# Shaping a nanobody against a Streptomyces RidA family protein

A tryptophan, seated beside an arginine on a helix, is the landmark of this site on a RidA family protein from Streptomyces. Around it lie further helical surface, a proline-containing loop and the edge of a strand.

Target sequence: MTQKITRINPEHLHKTPGYHHITVVEAGRTAHLAGQCPLDRNGDLVGAGSLEKQIDQVVANAVTALAAVGAGPHHVVRSVIYVVSDQRELLAAAWRRLTESELGPAFTTASTLLGVAQLGFPGQLVEVDLTAALPD

Starting nanobody: QVQLQESGGGLVQSGGSLRLSCAASRNDDAFISMGWYRQAPGNQRELVASIFFAALTEYVDSVKGRFTISRDIAENTVYLQMNSLNPEDTAVYYCKGRRYDDVKLIDYWGKGTQVTVSS

Modelled complex:
């Protein structure tokens, strides 16, 4: 039995570009994913110098991690997106590529998009942190 | 029922300007992106400009520097300021809005507004 997920945008809060201000989840099992990084199976960076290629690898990794617990992008109830950039254009480009990817349904619930100075792996430009409400 | 309504089209002389508007209901959720496409007779519909969120813009080369896309997210409206118009800009201009409906990413289209640029 799938947990009920309710997306809420109160009238008096600003309109959002795909995500919702509030996501309410009924009690049940929750998967907390570690931040997904643009590394391959061997731990090597994929797409050095390319935000787009790194996003594509993060998407593939996130889908793989969700599948390992029987979940998909539509089970994601919270996301945080980190982009190494001080330029809003790159943040918007990341949001566009993520929302138009296979992982796109994940970004219809509560979400945060951040520009950061650095991420943990050398050359890393993007990281995506997900929480999913698991099906029974 | 999502409906996009274009306005601001018409007849203008070469070198002139027009401002197109496209609105959805203020009660509707905002779109992830909005854009303008155009179709001249005998041609396929082509992208003119798009705006993702309120910041990331894209333009077809033939309009760069002449057209500006913007949006008012609170009013659920997108605009296209068209300057230095020439006859090759003559087309029906369509508004597009993209958003998730449940878990599916859906494109919504307006009915179009005619822009005619005379010599």
């Amino acid at each position: 039995m799938t947990q009920k997920i309710t997306r809420i945008n109160p009238e008096h809060l600003h309109k959002t570009p795909g995500y919702h201000h509030i996501t309410v989840v009924e009690a049940g099992r929750t998967a907390h994913l570690a931040g997904q990084c643009p590394l391959d199976r061997n731990g090597d960076l994929v797409g050095a110098g390319s935000l787009e290629k790194q996003i594509d690898q993060v998407v593939a990794n996130a889908v793989t991690a969700l599948a390992a617990v029987g979940a998909g992008p539509h089970h994601v109830v919270r996301s945080v997106i980190y982009v190494v950039s001080d330029q809003r254009e790159l943040l918007a480009a990341a949001w566009r590529r993520l929302t138009e990817s296979e992982l796109g349904p994940a970004f219809t619930t509560a979400s945060t998009l951040l520009g950061v100075a650095q991420l943990g792996f050398p050359g890393q430009l993007v990281e995506v942190d997900l929480t999913a409400a698991l099906p029974d | 029922q999502v409906q996009l309504q274009e306005s601001g089209g018409g007849l203008v002389q070469s070198g002139g300007s027009l401002r197109l508007s496209c609105a959805a209901s203020r009660n509707d959720d905002a779109f992830i992106s909005m854009g303008w496409y155009r179709q001249a007779p005998g041609n396929q519909r082509e992208l003119v400009a798009s705006i993702f969120f309120a910041a990331l813009t894209e333009y077809v080369d033939s309009v760069k520097g002449r057209f500006t896309i913007s949006r008012d997210i609170a009013e659920n409206t997108v605009y296209l300021q068209m300057n230095s118009l020439n006859p090759e800009d003559t087309a029906v201009y369509y508004c597009k809005g993209r958003r998730y409906d449940d878990v599916k990413l859906i494109d919504y289209w307006g009915k179009g507004t005619q822009v005619t640029v005379s010599s």

Structures and outcomes alike are computed rather than measured, with each effect inferred by comparing predicted complexes. Numbering runs sequentially along each chain and follows no antibody scheme. Edited positions always belong to the binder, and each candidate is compared with the current lead, initially the starting nanobody.

## The CDR3 tyrosine and the CDR1 loop

The first candidate changes F to W at position 31 and Y to K at position 100. In CDR1, F31 only grazes the target's P17. In CDR3, Y100 hydrogen-bonds to the backbone of target T99 and rests against G104, P105 and T108. The pair is predicted to weaken binding greatly, and no reliable pose emerges. Losing a ring that both packs and hydrogen-bonds is a plausible cause, though the edits cannot be separated.

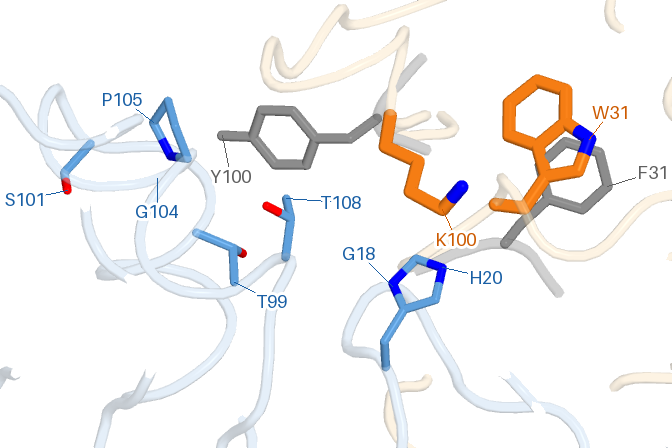
Y to K at position 100 and F to W at position 31 near target H20, T99, P105 and T108, with old side chains gray, new ones orange and target residues blue. These views use one predicted model apiece and draw its polar contacts as dashes; the text follows the consensus of the predictions, so the two can differ.

Next come F to W at position 52 and Y to T at position 100. F52, in CDR2, lies against the target's W95 and R96, while Y100 holds the contacts just described. Predicted binding falls sharply, again without a dependable pose. Threonine keeps a hydroxyl but probably lacks the reach of tyrosine, and the larger ring at 52 may also contribute.

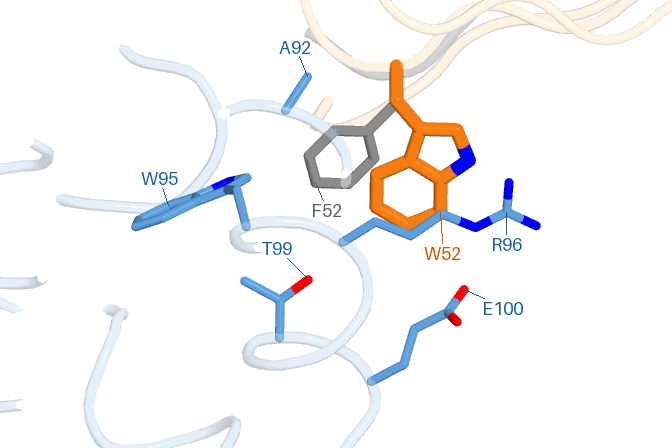
F to W at position 52, with target A92, W95, R96, T99 and E100.

Another candidate edits CDR1 alone: D to F at position 29 and I to T at position 32. D29 brushes target N9 and H20, and I32 sits on target P17 and G18. This is predicted to weaken binding. The model cannot place the nanobody with confidence, so it is only a guess that polar threonine covers the proline poorly.

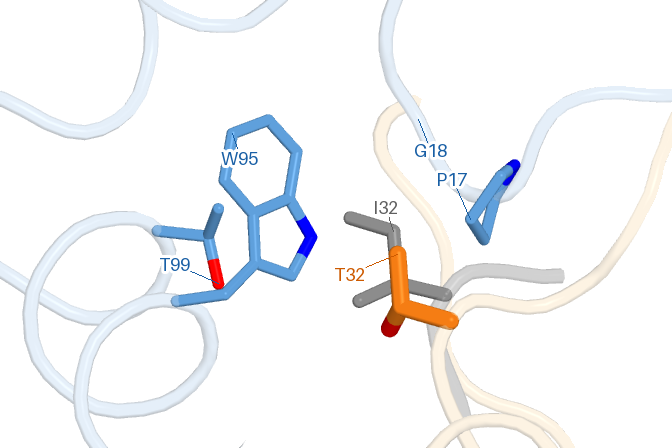
I to T at position 32, with target P17, G18, W95 and T99.

## The two flanks of the site

Now F becomes W at position 53, and V becomes Y at position 103. F53, in CDR2, touches target P17, while V103, in CDR3, meets target H74 and P105. Together they are predicted to strengthen binding greatly, and this candidate becomes the current lead. W53 spreads across target K15, T16 and P17, Y103 adds target R7 to its contacts, and binder L56 reaches target E89. Broader rings probably cover more surface on both flanks, though their separate shares are unknown.

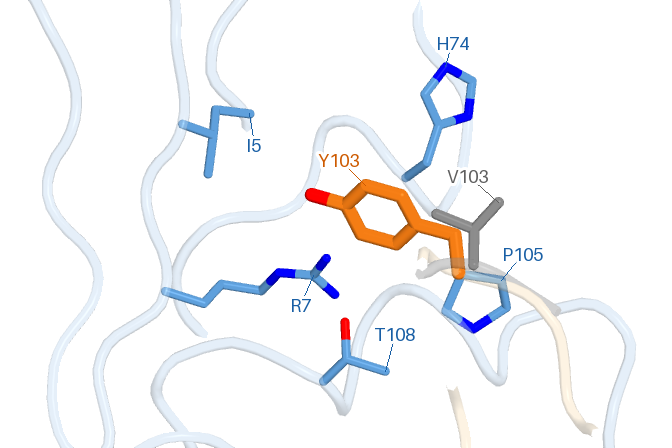
V to Y at position 103, with target I5, R7, H74, P105 and T108.

## The helical face

The next edits are L to A at position 56 and R to E at position 98. L56, in CDR2, lies along target E89, A92 and A93, and R98, in CDR3, forms a salt bridge with target E100. A large loss of binding is predicted. A56 makes no lasting contact, E98 puts a negative charge beside target E100, and binder L105 loses its hold on that glutamate. Lost packing and repulsion probably add up.

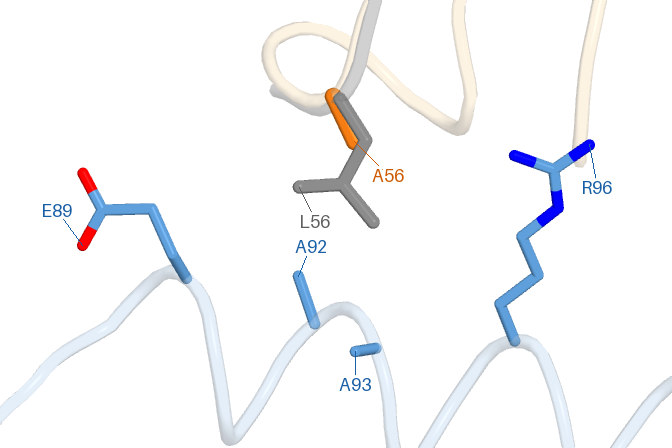
L to A at position 56, with target E89, A92, A93 and R96.

Another candidate takes F to D at position 52 and L to E at position 56, replacing the side chains that cover target W95 and R96 and target E89, A92 and A93. It is predicted to weaken binding severely. D52 scarcely reaches target A92 and R96, E56 presses against the like-charged target E89, and CDR1 rearranges its contacts. Despite its arginine, this face seems to favor nonpolar cover at these positions.

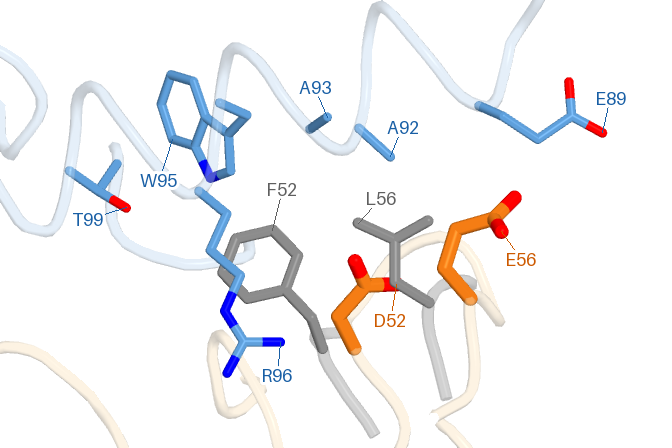
L to E at position 56 and F to D at position 52, with target E89, A92, W95 and R96.

A to W at position 30 is then paired with F to Y at position 52. A30, in CDR1, touches target K15, and F52 rests on target W95 and R96. Predicted binding is much weaker. Yet W30 adds packing and a hydrogen bond to the backbone of target T16, and Y52 keeps its neighbors while hydrogen-bonding to target T99. Binder R26 and D28 lose their backbone bonds to target K15, although N27 gains one, and L56 leaves target E89. The contacts do not clearly explain so large a drop.

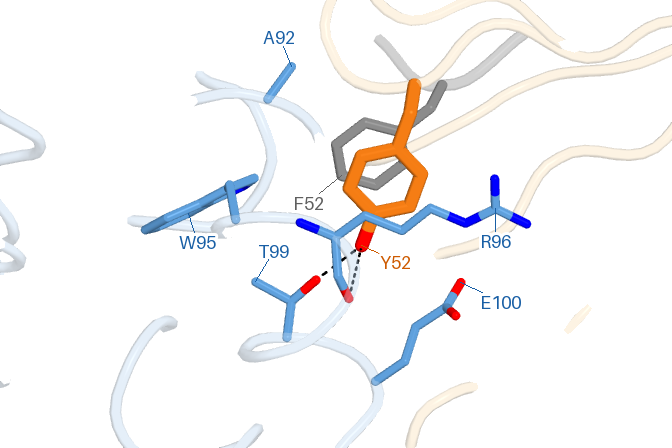
F to Y at position 52, with target A92, W95, R96, T99 and E100.

The following candidate has F to L at position 52 and Y to V at position 103, where the old rings contact target W95 and R96 and target R7, H74 and P105, respectively. The model predicts a steep decline in binding. L52 touches target A92 and R96 but misses W95, V103 gives up target R7, and several contacts with the target's K15–P17 loop disappear. The smaller side chains probably leave both patches underfilled.

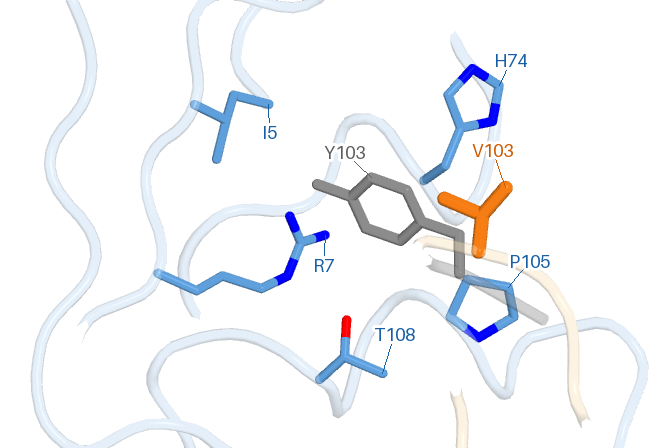
Y to V at position 103, with target I5, R7, H74, P105 and T108.

## The proline loop and the polar contacts

Here I changes to L at position 32, and A to W at position 55. I32 sits on target P17 and G18, while A55, in CDR2, only skims target A92. The combination is predicted to strengthen binding and becomes the current lead. L32 keeps P17 alone, whereas W55 spans target P17, A92 and W95. Bridging loop and helix with one large ring is an appealing explanation, but neither edit is tested alone.

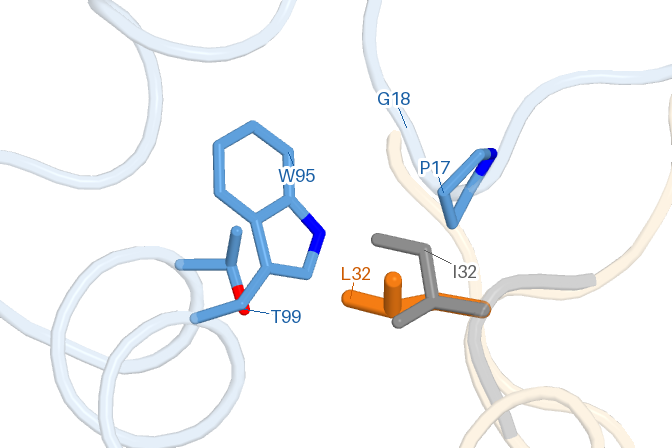
I to L at position 32, with target P17, G18, W95 and T99.

Next are A to P at position 30, which touches target K15, and Y to G at position 100, which contacts target T99, G104, P105 and T108. These are predicted to weaken binding markedly. P30 still meets K15, but G100 has no stable contact, and binder Y103 slips off target R7 and P105. A new salt bridge from binder D102 to target R7 does not appear to compensate. The tyrosine at 100 may help position its CDR3 neighbors.

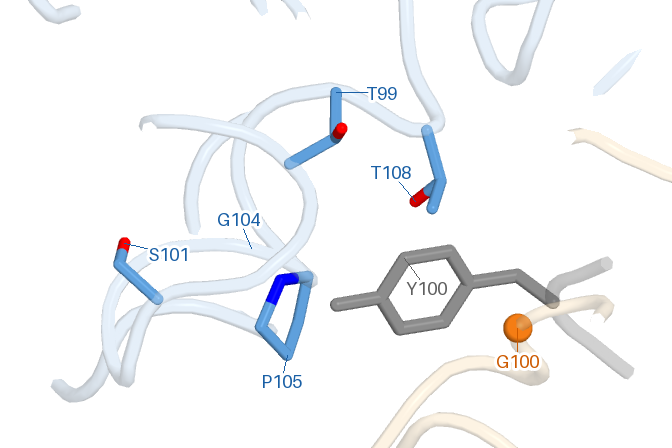
Y to G at position 100, with target T99, S101, G104, P105 and T108.

D to V at position 28 comes with E to I at position 58. D28, in CDR1, hydrogen-bonds through its backbone to target K15, and E58, in CDR2, forms a salt bridge with target R96. Binding is predicted to be far weaker, and no trustworthy pose is found. Isoleucine cannot pair with the arginine's charge, and valine might disturb the CDR1 backbone, so either could matter.

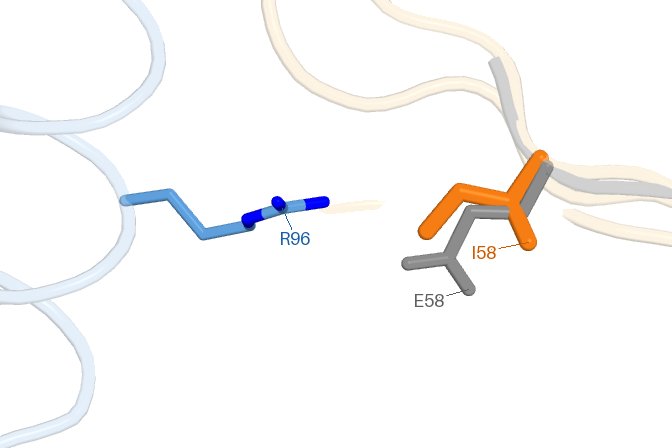
E to I at position 58 beside target R96, with the variant laid onto the earlier design's pose.

## The CDR2 turn and the CDR3 edge

A further candidate changes L to V at position 56 and Y to W at position 103. In the current lead, L56 covers target A92 and A93, and Y103 meets target R7, H74 and P105. The edits are predicted to weaken binding substantially. V56 only grazes target A92 and R96, W103 loses P105, and binder L32 and W53 shift from the proline loop toward the helix. Valine may be too short, or tryptophan too bulky, to preserve the fit.

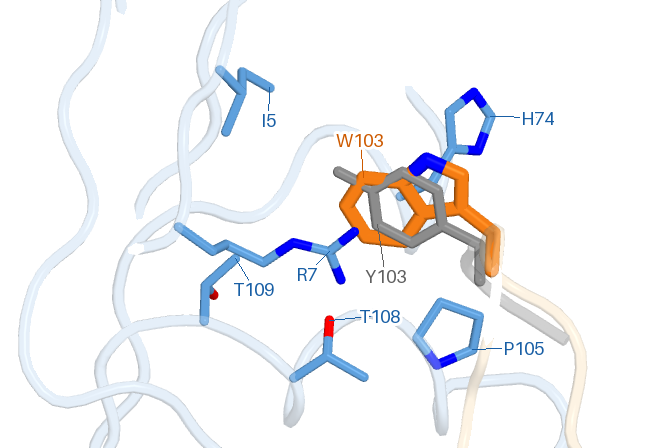
Y to W at position 103, with target R7, H74, P105 and T108.

T to I at position 57, a CDR2 residue with no consistent target contact, is now combined with Y to L at position 103, whose ring touches target R7, H74 and P105. Predicted binding is essentially unchanged, and the current lead stays. I57 makes no regular contact, L103 only brushes the tyrosine's partners and target T108, and binder N27 replaces R26 in hydrogen-bonding to target K15. Leucine may be adequate here, or the two edits may offset each other.

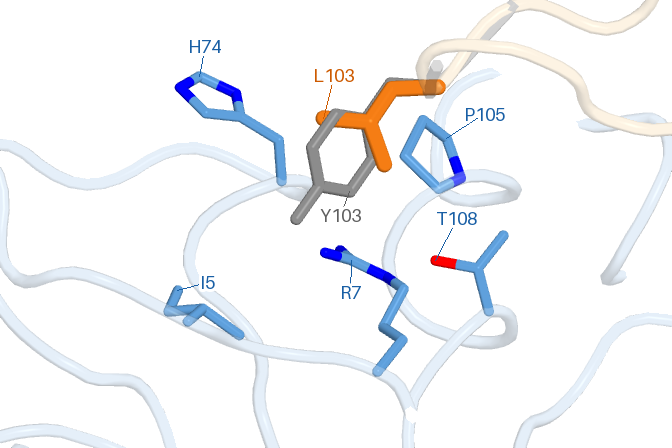
Y to L at position 103, with target R7, H74, P105 and T108.

T to I at position 57 is also tried with A to T at position 54, both CDR2 positions lacking any persistent target contact. This candidate is predicted to strengthen binding and takes over as the current lead. Neither new side chain settles on the target, but binder L56 gains target R96, and N27 again replaces R26 at target K15. Direct contacts do not explain the gain, which may come from a subtle change in loop shape.

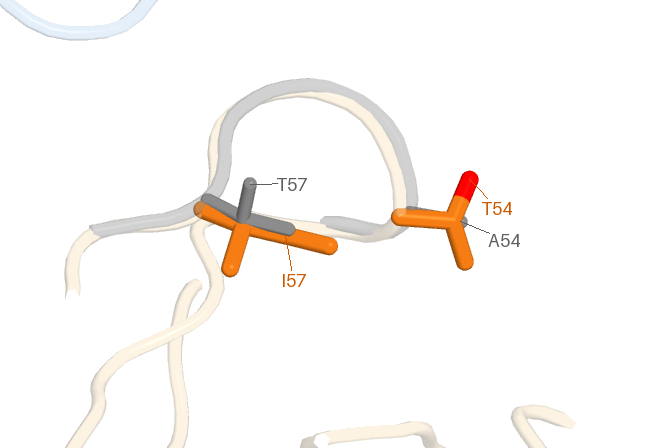
A to T at position 54 and T to I at position 57, with no target residue close enough to be drawn.

Within CDR3, Y becomes H at position 100 and L becomes K at position 105. Y100 still contacts target T99, G104, P105 and T108, and L105 leans on target E100. The pair is predicted to weaken binding. H100 retains only T108, K105 hydrogen-bonds to the backbone of target E100, and binder L32 picks up target T99. Histidine's smaller ring probably replaces tyrosine only in part, though the lysine may share responsibility.

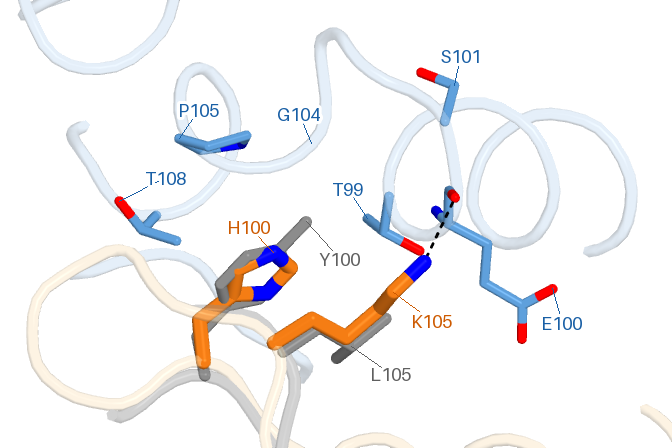
Y to H at position 100 and L to K at position 105, with target T99, E100, P105 and T108.

## What this target asks of a binder

The best design overall carries L32, W53, T54, W55, I57 and Y103. It is predicted to bind far more strongly than the starting nanobody, with a confidently modelled interface.

Final nanobody: QVQLQESGGGLVQSGGSLRLSCAASRNDDAFLSMGWYRQAPGNQRELVASIFWTWLIEYVDSVKGRFTISRDIAENTVYLQMNSLNPEDTAVYYCKGRRYDDYKLIDYWGKGTQVTVSS

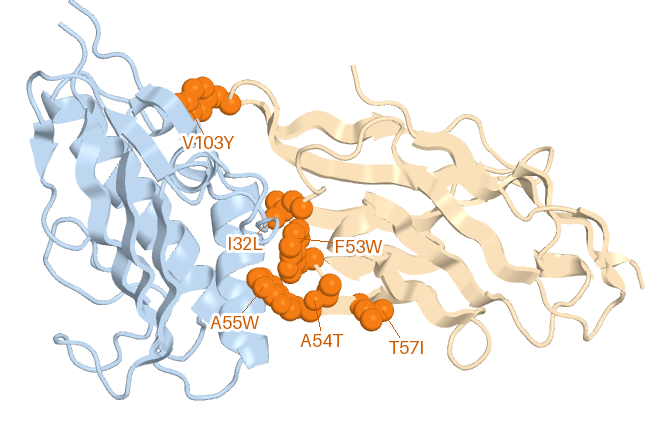
The whole final complex, with the target pale blue, the binder pale orange and side chains that differ from the start as orange spheres.

The predictions favor an aromatic core. Binder Y100 packs on target G104, P105 and T108 while hydrogen-bonding to the T99 backbone, and binder F52 covers target W95 and R96. Every candidate replacing either has weaker predicted binding, although always alongside a second edit.

Around that core, the predictions favor tryptophans at binder positions 53 and 55 over the target's K15–P17 loop and adjoining helix, and leucine at 56 against target A92 and A93. Binder position 32 suits a nonpolar side chain on target P17. Tyrosine at 103 reaches target R7, H74 and P105, though leucine may be tolerated.

The modelled interface also keeps two salt bridges, binder E58 to target R96 and binder R98 to target E100. The predictions argue against placing acids beside target E89 or E100, shortening the side chain at binder position 56, or assuming that extra hydrogen bonds make a better fit.